The target is a heavy-metal-associated domain-containing protein from Fodinibius, or possibly one domain of it.

Target sequence: MQQSMKEKNIISENLKVLVFSSDINTRIKANRTKKELMALDGVYRADVDLDDPDKVLRIECHPQYEAALIEEKMTKLGFRSDRLI

Starting antibody Fv, with heavy (H:) and light (L:) chains each numbered sequentially: VH: EVQLQESGPSLVKPSQTLSLTCSVTGDSVGRNAWSWIRKFPGNKLEYMGYILPDGDTNYHPSLKSRISITRDTSKNQYYLQLNSVTTEDTATYYCARRYEDYWGQGTSVTVSS VL: DIVLTQSPATLSVTPGDSVSLSCRASQSVSNALHWYQQKSHESPRLLIKYASELVSGIPSRFSGSGSGTDFTLSINSVETEDFGMYFCQQSYMKPSTFGGGTKLEIK

Predicted complex (target, then binder):
């Protein structure tokens, strides 16, 4: 009996992607940021690319998510961020 | 036009499992996030949990050990399963699209011997 | 869990009066606070999202204000169809939570 299979084609059609440059420059800061952003209701994924010169923060969220909530949270965590898209 | 309709039993015995279905038209269950919310006697609302487009779920901490939200995208339905019910689970149960802009009519469930 | 406290529990008014309903959060929810109306035997209806954004199709006599922990729903010149329950909801932090409601009743 096969394990149940999950339909995968739908996420890319109905989610919002937010991208920021940041000053998050250590793994400890990146892990804390991921934990704090993932506690926000409506954030599905948050990842920091420490190998990127801009320390890009990429967020997947609900299509109706208000991007200003991310900016406010980043400020409260003490990080600079600038929205790229 | 998005419409949601709850269905399932109106009476469940204590210790049994409550199973509800939400049938959705006008939108795809697999494209959005979908919620279950209940209203207790006395007008207290509780956000029970939701299922995301990728099938991941989020549950209210007090329910986490006995709740399951699942879906069947081919039927355009999603489901609530609540195990080991007690009389305190007596409520009107609503299905809703996440950010709660569309709600079903609600279904009244009584847990009683 | 973020607790939302609504006051008053009941508000008795005459049609034509203007009223304000309060919702207070146990910690900041920024502007992620929404207002619903629920009439007897009906499903909740979203009125205001993100503290102050009026939902399309909702009469302009409804308005919302506040941020952080203190929020207000205002109804300018209450009409007879406005009587019922009003709930606030925060969608800032998991788990999302609702206030206990304010009953708006005639007289």
């Amino acid at each position: 009996m096969q394990q149940s299979m999950k339909e995968k084609n739908i996420i890319s059609e109905n989610l919002k992607v937010l991208v920021f440059s940041s000053d998050i420059n250590t793994r400890i800061k990146a892990n804390r940021t991921k934990k704090e952003l993932m506690a926000l209701d409506g954030v599905y994924r948050a990842d920091v690319d420490l190998d990127d010169p801009d320390k890009v923060l990429r967020i997947e969220c609900h299509p109706q998510y208000e991007a200003a909530l991310i900016e406010e949270k980043m400020t409260k965590l003490g990080f600079r961020s600038d929205r790229l898209i | 036009e998005v419409q949601l309709q709850e269905s399932g039993p109106s009476l469940v015995k204590p210790s049994q499992t409550l199973s509800l279905t939400c049938s959705v038209t006008g939108d795809s269950v697999g494209r959005n996030a979908w919620s279950w919310i209940r209203k207790f006697p006395g007008n207290k609302l509780e956000y029970m949990g939701y299922i995301l487009p990728d099938g991941d779920t989020n549950y209210h901490p007090s329910l986490k050990s006995r709740i399951s939200i699942t879906r069947d995208t081919s039927k355009n339905q999603y489901y609530l399963q609540l195990n080991s019910v007690t009389t305190e689970d007596t409520a009107t149960y609503y299905c809703a699209r996440r950010y709660e802009d569309y709600w079903g009519q609600g279904t009244s469930v009584t847990v009683s011997s | 869990d973020i607790v939302l406290t609504q006051s008053p529990a009941t508000l008795s008014v005459t049609p034509g009066d203007s009223v304000s309903l309060s919702c207070r959060a146990s910690q900041s929810v920024s502007n992620a606070l929404h207002w619903y109306q629920q009439k007897s035997h009906e499903s909740p209806r979203l009125l205001i999202k993100y503290a102050s954004e009026l939902v399309s199709g909702i009469p302009s006599r409804f308005s919302g204000s506040g941020s952080g922990t203190d929020f207000t729903l205002s109804i300018n010149s209450v009409e007879t169809e406005d009587f019922g329950m009003y709930f606030c909801q925060q969608s800032y932090m998991k788990p999302s939570t609702f206030g206990g409601g304010t009953k708006l009743e005639i007289k």

Every structure and binding outcome described here comes from computational prediction rather than measurement.

## Mutant 1

Weaker or stronger in the prediction: the binder with H:Arg31Phe + L:Ala32Phe?

Result: Neither, so the starting design remains the running best. In CDR-H1, H:Arg31 gives up a salt bridge to target Glu13 and a backbone hydrogen bond to Asn14, while the phenylalanine's backbone bonds to Ser12. In CDR-L1, L:Phe32 rests against Tyr65 and Leu69, where alanine only grazed Leu69. The pose shifts and several hydrogen bonds change, so gains and losses may cancel.

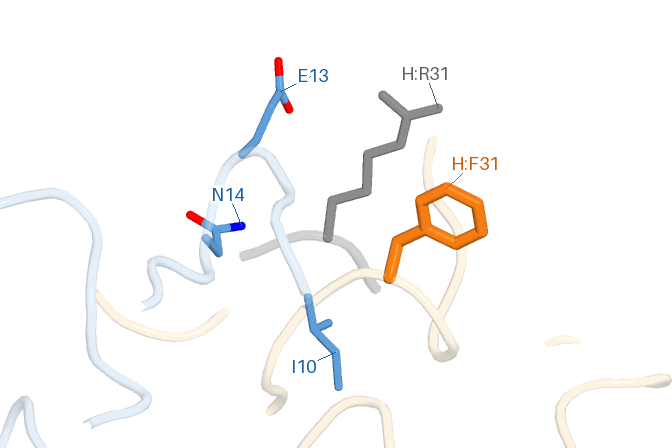
H:Arg31Phe near target Glu13 and Asn14, with the old side chain gray, the new one orange and target residues blue. The close-ups each come from a single predicted structure, whose polar contacts are dashed; the discussion ignores those that don't recur across predictions.

## Mutant 2

Is predicted complex formation favoured or disfavoured by H:Asp56Ser + H:Tyr99Phe?

Result: Favoured, and both mutations enter the running best. In CDR-H3, H:Tyr99 hydrogen-bonded to the Asp41 backbone and lay against His62 and Gln64. Phenylalanine loses that bond but stays against His62. H:56, in CDR-H2, has no lasting target contact either way. Elsewhere, H:Pro53 meets Glu13, and H:Arg31 pairs backbones with Asn14. The binder may sit better overall, but neither mutation can be credited alone.

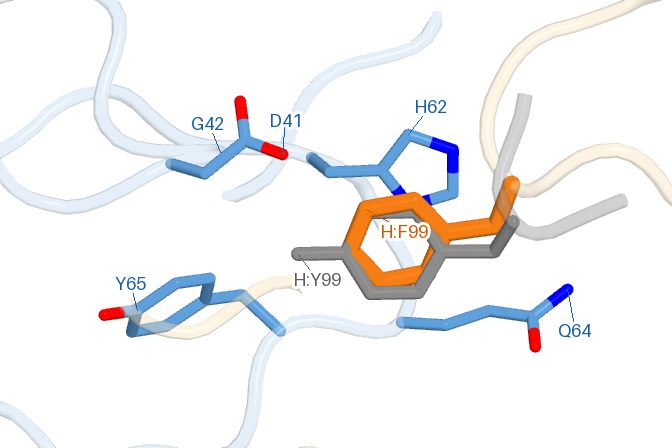
H:Tyr99Phe with target Asp41, His62 and Gln64.

## Mutant 3

Is H:Leu52Arg + L:Lys94Leu expected to hurt binding?

Result: Yes, it is predicted to hurt, and mutant 2 remains the running best. H:52, in CDR-H2, touches Tyr44 as either residue. In CDR-L3, leucine keeps the backbone pairing with Ala39 but loses lysine's contact with Leu40 and its hydrogen bond to the Met38 backbone. A purely hydrocarbon side chain cannot donate that bond, which may matter. Heavy-chain contacts with Glu13 and Asn14 also disappear.

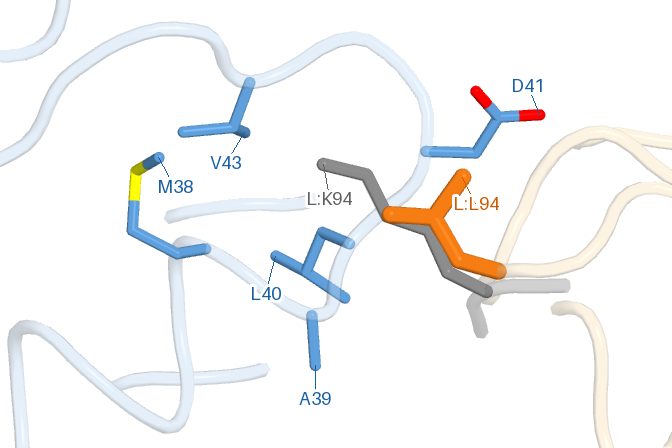
L:Lys94Leu with target Met38, Ala39, Leu40 and Asp41.

## Mutant 4

Is the H:Arg98Ser + L:Tyr92His variant a weaker or stronger modelled partner for the target?

Result: Much weaker, it appears, and it is dropped. In CDR-H3, H:Arg98 formed a salt bridge with Asp41 and contacted His62. In CDR-L3, L:Tyr92 covered Leu40 and Leu69 and paired backbones with Asp41. The mutant cannot be placed reliably on the target, so its contacts are unknown. Shrinking two side chains around Asp41 at once may remove too much support.

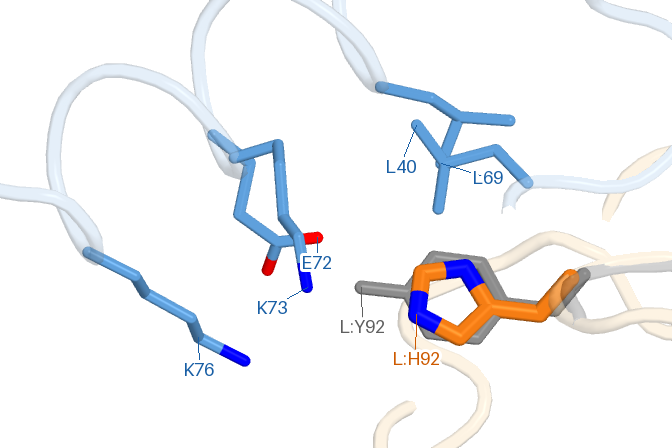
L:Tyr92His with target Leu40 and Leu69.

## Mutant 5

Pick the word for the predicted binding of H:Arg31Gln + L:Lys94Trp: stronger or weaker?

Result: Weaker, by a wide margin, so mutant 2 stands. Again no trustworthy pose emerges. H:Arg31 was bonding to Asn14 through its backbone, which glutamine could in principle do too. L:Lys94 was bonding to the Met38 and Ala39 backbones, and a rigid, bulky tryptophan may fit poorly there, though its effect is not isolated.

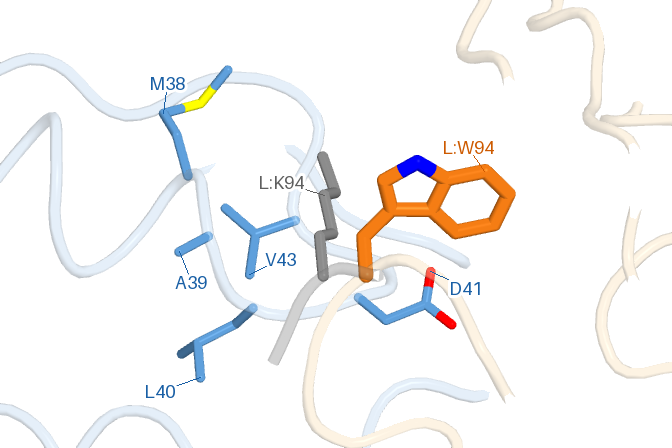
L:Lys94Trp with target Met38, Ala39, Leu40 and Asp41.

## Mutant 6

Is modelled binding enhanced by H:Asn32Ser + L:Met93Phe?

Result: No, greatly diminished, and neither mutation is kept. In CDR-H1, H:Asn32 hydrogen-bonded to Asn14, which the shorter serine only brushes. In CDR-L3, L:Met93 nestled against Ala39 and Leu40, whereas phenylalanine makes only glancing contact with Ala39 and Asp41. A flexible methionine probably follows this surface better than a flat ring.

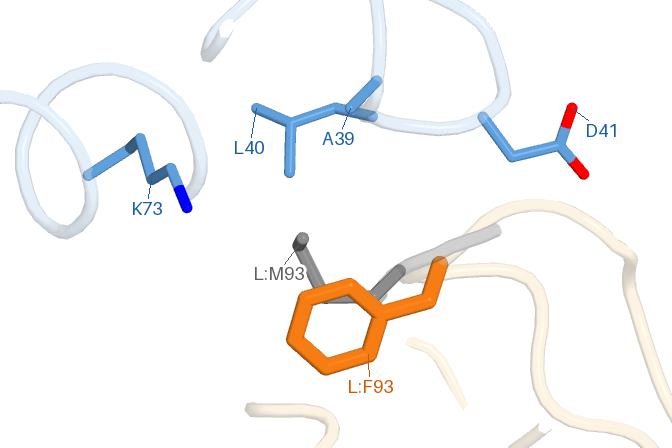
L:Met93Phe with target Ala39, Leu40 and Asp41.

## Mutant 7

Weaker or stronger in the prediction: the binder with H:Arg98Tyr + L:Ser91Gly?

Result: Stronger, and this becomes the running best. H:Tyr98 replaces the Asp41 salt bridge with a hydrogen bond, keeps the His62 contacts, and both lies against Gly42 and bonds to its backbone. Glycine has no side chain, so a ring can approach it closely. L:91, in CDR-L3, only skims Asp41 before and after, and H:Tyr50 loses a bond to Asp41. The tyrosine offers the more visible explanation, but the glycine may contribute.

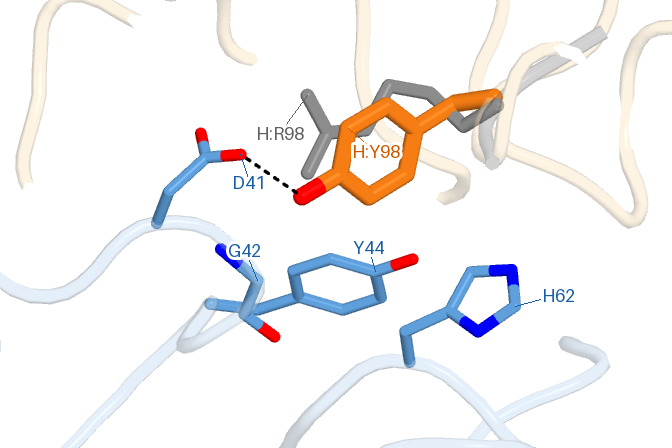
H:Arg98Tyr with target Asp41, Gly42 and His62.

## Mutant 8

Is predicted complex formation favoured or disfavoured by H:Arg31Trp + H:Tyr98Trp?

Result: Strongly disfavoured, so mutant 7 stays the running best. H:Trp98 still covers Gly42 and His62 but makes none of tyrosine's three hydrogen bonds. H:Trp31 leans on Asn14 and bonds to it through the backbone, while H:Asn32 loses its own bond there and H:Phe99 leaves His62. The larger rings may be displacing their neighbours.

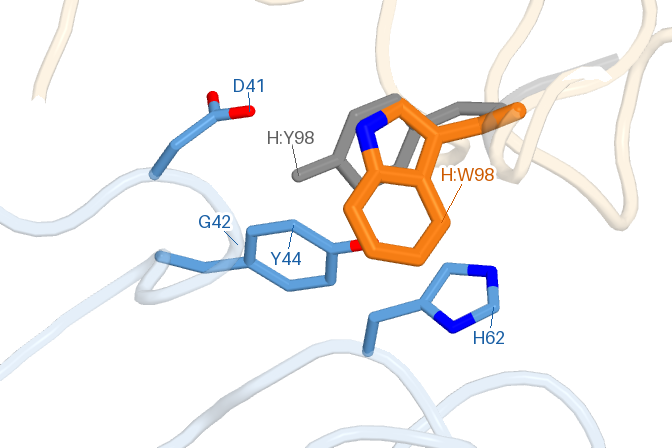
H:Tyr98Trp with target Asp41, Gly42 and His62.

## Mutant 9

Is H:Asn32Leu + H:Phe99Asn expected to hurt binding?

Result: Yes, predicted binding suffers, and the pair is discarded. Leucine at H:32 trades the Asn14 hydrogen bond for contact with Pro63. Asparagine at H:99 trades the ring's packing against His62 and Gln64 for a hydrogen bond to Gln64. The new contacts apparently do not repay the lost ones.

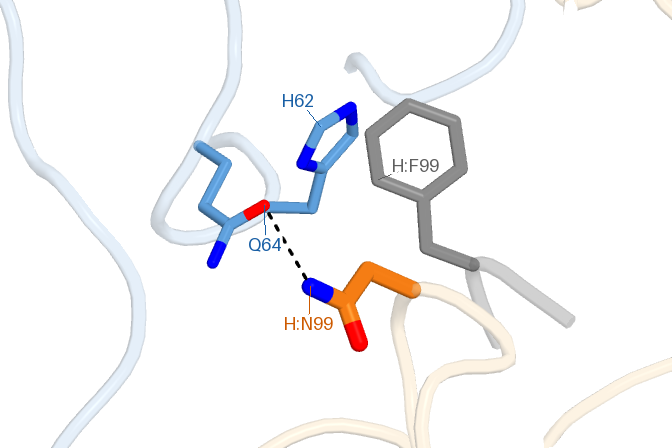
H:Phe99Asn with target His62 and Gln64.

## Mutant 10

Is the H:Phe99Tyr + L:Gly91Ser variant a weaker or stronger modelled partner for the target?

Result: Far weaker, it appears, so mutant 7 stands. Both mutations restore starting residues. H:Tyr99 lies against His62 and Gln64 and adds Tyr65, without recovering its original bond to Asp41. L:Ser91 skims Asp41 as glycine did, and H:Arg31 regains its Glu13 salt bridge. These contacts do not explain the drop.

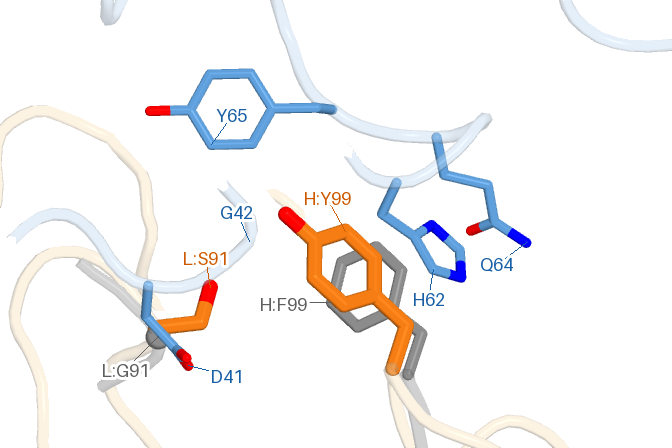
H:Phe99Tyr + L:Gly91Ser with target Asp41, His62, Gln64 and Tyr65.

## Mutant 11

Pick the word for the predicted binding of H:Phe99Tyr + L:Tyr92Ile: stronger or weaker?

Result: Much weaker, and neither mutation is carried forward. Isoleucine at L:92 keeps the Asp41 backbone pairing and the Leu69 contact but no longer reaches Leu40. H:Tyr99 touches the same residues as phenylalanine, while H:Tyr98 loses its backbone bond to His62. Poorer coverage of the leucines may contribute, as may the added hydroxyl at H:99, shared with mutant 10.

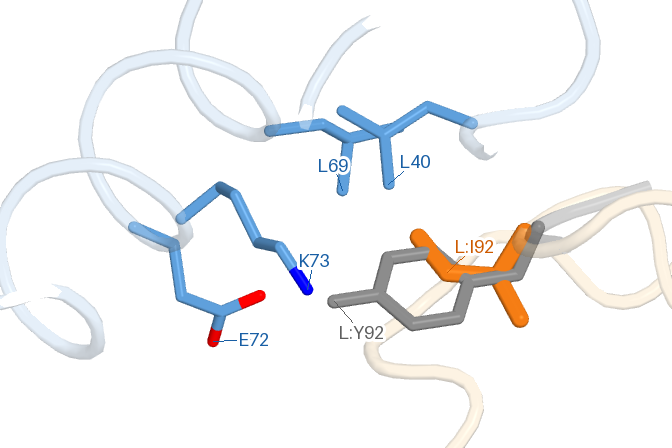
L:Tyr92Ile with target Leu40 and Leu69.

## Mutant 12

Is modelled binding enhanced by H:Tyr98Ile + L:Ser30Tyr?

Result: No, diminished, and the running best is unchanged. H:Ile98 loses all of tyrosine's contacts with Asp41, Gly42 and His62 and merely grazes Tyr44. In CDR-L1, L:Tyr30 lies against Leu69 and Glu72 but forfeits serine's hydrogen bond to Glu72. New packing appears at Leu15, Tyr44 and Gln64, apparently too little to compensate.

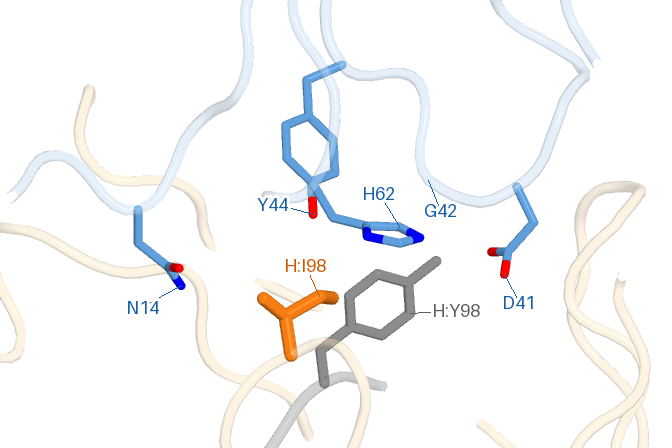
H:Tyr98Ile with target Asp41, Gly42, Tyr44 and His62.

## Mutant 13

Weaker or stronger in the prediction: the binder with L:Tyr50Val + L:Glu53Tyr?

Result: Much weaker, so both CDR-L2 mutations are dropped. L:Tyr50 rested against Glu66, and L:Glu53 sat close to that same negative charge. Neither replacement keeps a stable target contact, and framework residue L:Lys49 loses its hydrogen bond to Gln64. Any relief of repulsion seems outweighed by losing hold of this target loop.

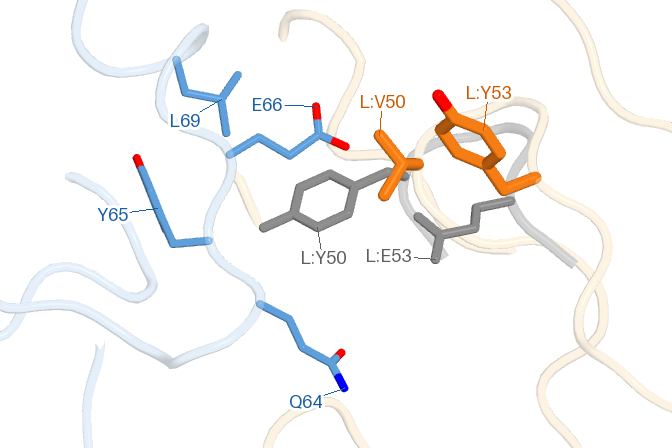
L:Tyr50Val + L:Glu53Tyr with target Gln64 and Glu66.

## Mutant 14

Is predicted complex formation favoured or disfavoured by H:Tyr98Asp + L:Asn31Ser?

Result: Neither; formation is about the same, and mutant 7 is retained. H:Asp98 abandons Asp41, Gly42 and His62 and hydrogen-bonds to Tyr44. In CDR-L1, L:Ser31 loses asparagine's bond to Glu66 and just brushes Leu69. H:Asn32 also loses its Asn14 bond, but H:Ala33 and H:Tyr50 close in on Tyr44, and H:Pro53 meets Leu15. An alternative grip around Tyr44 may offset the losses.

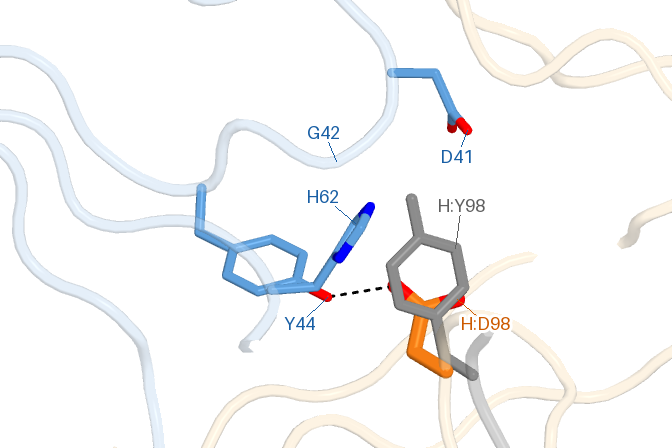
H:Tyr98Asp with target Asp41, Gly42, Tyr44 and His62.

## Mutant 15

Is H:Asn32Gln + L:Met93Lys expected to hurt binding?

Result: Yes, it is predicted to hurt badly, and it is set aside. The longer H:Gln32 loses the Asn14 hydrogen bond and only grazes Glu13. L:Lys93 makes faint contact with Ala39, Leu40 and Asp41, where methionine fitted closely against the first two. A charged tip probably suits this nonpolar patch poorly. As in mutant 6, both positions change together, so their effects cannot be separated.

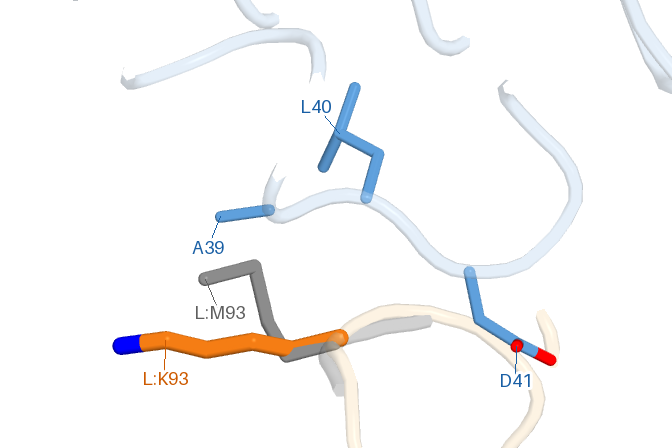
L:Met93Lys with target Ala39, Leu40 and Asp41.

## Mutant 16

Is the H:Arg31Glu + H:Asp54Thr variant a weaker or stronger modelled partner for the target?

Result: Weaker, it appears, so mutant 7 stays. H:Glu31 still bonds to Asn14 through its backbone but brings a negative charge near Glu13, a plausible source of repulsion. In CDR-H2, H:Asp54 had only a marginal contact with Glu13, and threonine has no lasting one.

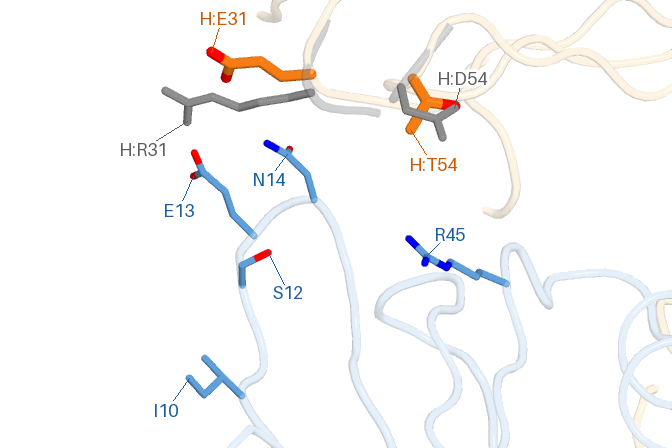
H:Arg31Glu + H:Asp54Thr with target Glu13 and Asn14.

## Mutant 17

Pick the word for the predicted binding of H:Asp54Glu + L:Tyr92Phe: stronger or weaker?

Result: Far weaker, and the running best is unchanged. L:Phe92 preserves tyrosine's contacts with Leu40, Leu69 and the Asp41 backbone. H:Glu54 loses the slight touch on Glu13, and H:Asn32 loses its bond to Asn14. Mutant 14 loses that bond without an overall penalty, so the contacts leave this large drop mostly unexplained.

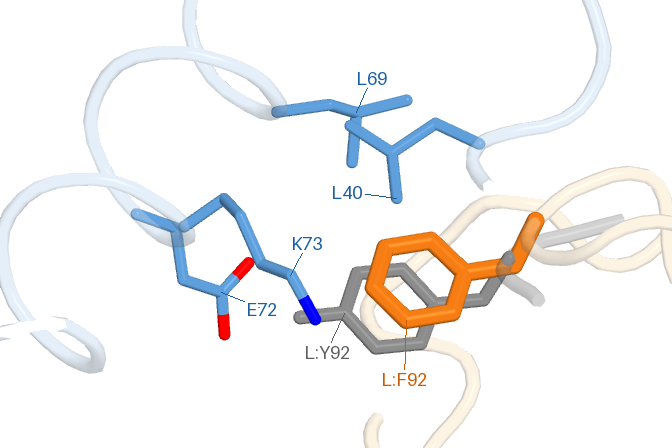
L:Tyr92Phe with target Leu40 and Leu69.

## Mutant 18

Is modelled binding enhanced by H:Arg31Ser + L:Gly91Ser?

Result: No, sharply diminished, and neither mutation is kept. H:Ser31 touches Asn14 and still bonds to it through the backbone. L:Ser91 skims Asp41 as glycine did, and H:Tyr50 regains a hydrogen bond to Asp41. The contacts offer no clear cause. Mutant 10 also restores L:Ser91 and falls steeply, suggesting that glycine gives this loop useful room or flexibility.

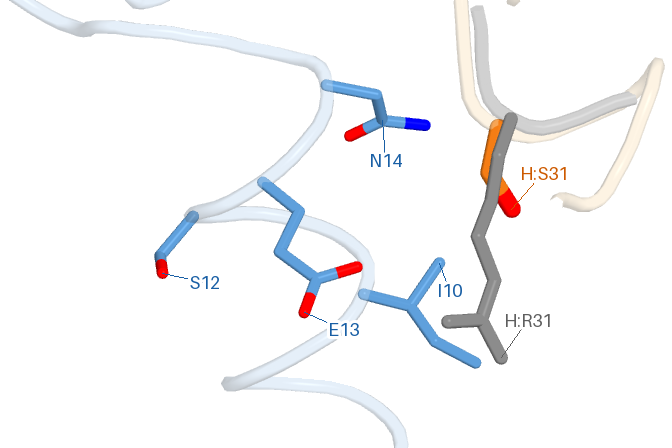
H:Arg31Ser with target Glu13 and Asn14.

## The overall best

Mutant 7 is the best design, carrying H:Asp56Ser + H:Arg98Tyr + H:Tyr99Phe + L:Ser91Gly. Its interface is modelled with confidence, and it is predicted to bind far better than the starting design.

Final sequences: VH: EVQLQESGPSLVKPSQTLSLTCSVTGDSVGRNAWSWIRKFPGNKLEYMGYILPDGSTNYHPSLKSRISITRDTSKNQYYLQLNSVTTEDTATYYCARYFEDYWGQGTSVTVSS VL: DIVLTQSPATLSVTPGDSVSLSCRASQSVSNALHWYQQKSHESPRLLIKYASELVSGIPSRFSGSGSGTDFTLSINSVETEDFGMYFCQQGYMKPSTFGGGTKLEIK

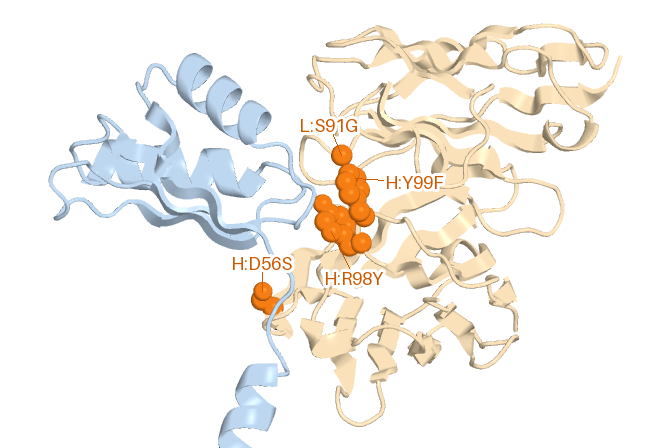
The whole final complex, with the target pale blue, the binder pale orange and side chains that differ from the start as orange spheres.

## What the predictions favour

Both CDR3 loops converge on the target's Met38 to Gly42 stretch. Because mutations come in pairs, each preference at a single position is an inference.

On the light chain, the predictions favour tyrosine at L:92 across Leu40 and Leu69, flexible nonpolar methionine at L:93 against Ala39 and Leu40, and lysine at L:94 bonding to the Met38 backbone. Every mutant that alters one of these fares worse. Glycine is preferred at L:91, despite making little contact.

On the heavy chain, they favour tyrosine at H:98, combining ring contact at Gly42 and His62 with hydrogen bonds to Asp41 and Gly42. Aspartate there, alongside L:Ser31, does about as well by turning to Tyr44. H:99 prefers phenylalanine against His62 and Gln64, and H:32 prefers asparagine facing Asn14. Arginine is the safest choice at H:31, although phenylalanine is tolerated in one shifted pose.

Around the edge, the best design keeps H:Leu52 on Tyr44, L:Tyr50 on Glu66, and hydrogen bonds from L:Ser30, L:Asn31 and L:Lys49 to Glu72, Glu66 and Gln64, respectively.

The predictions argue against tryptophan at H:31, H:98 or L:94, a charge or ring at L:93, a negative charge at H:31 beside Glu13, and shrinking L:Tyr50. Even conservative swaps at L:92 and H:32 appear in mutants with much weaker predicted binding.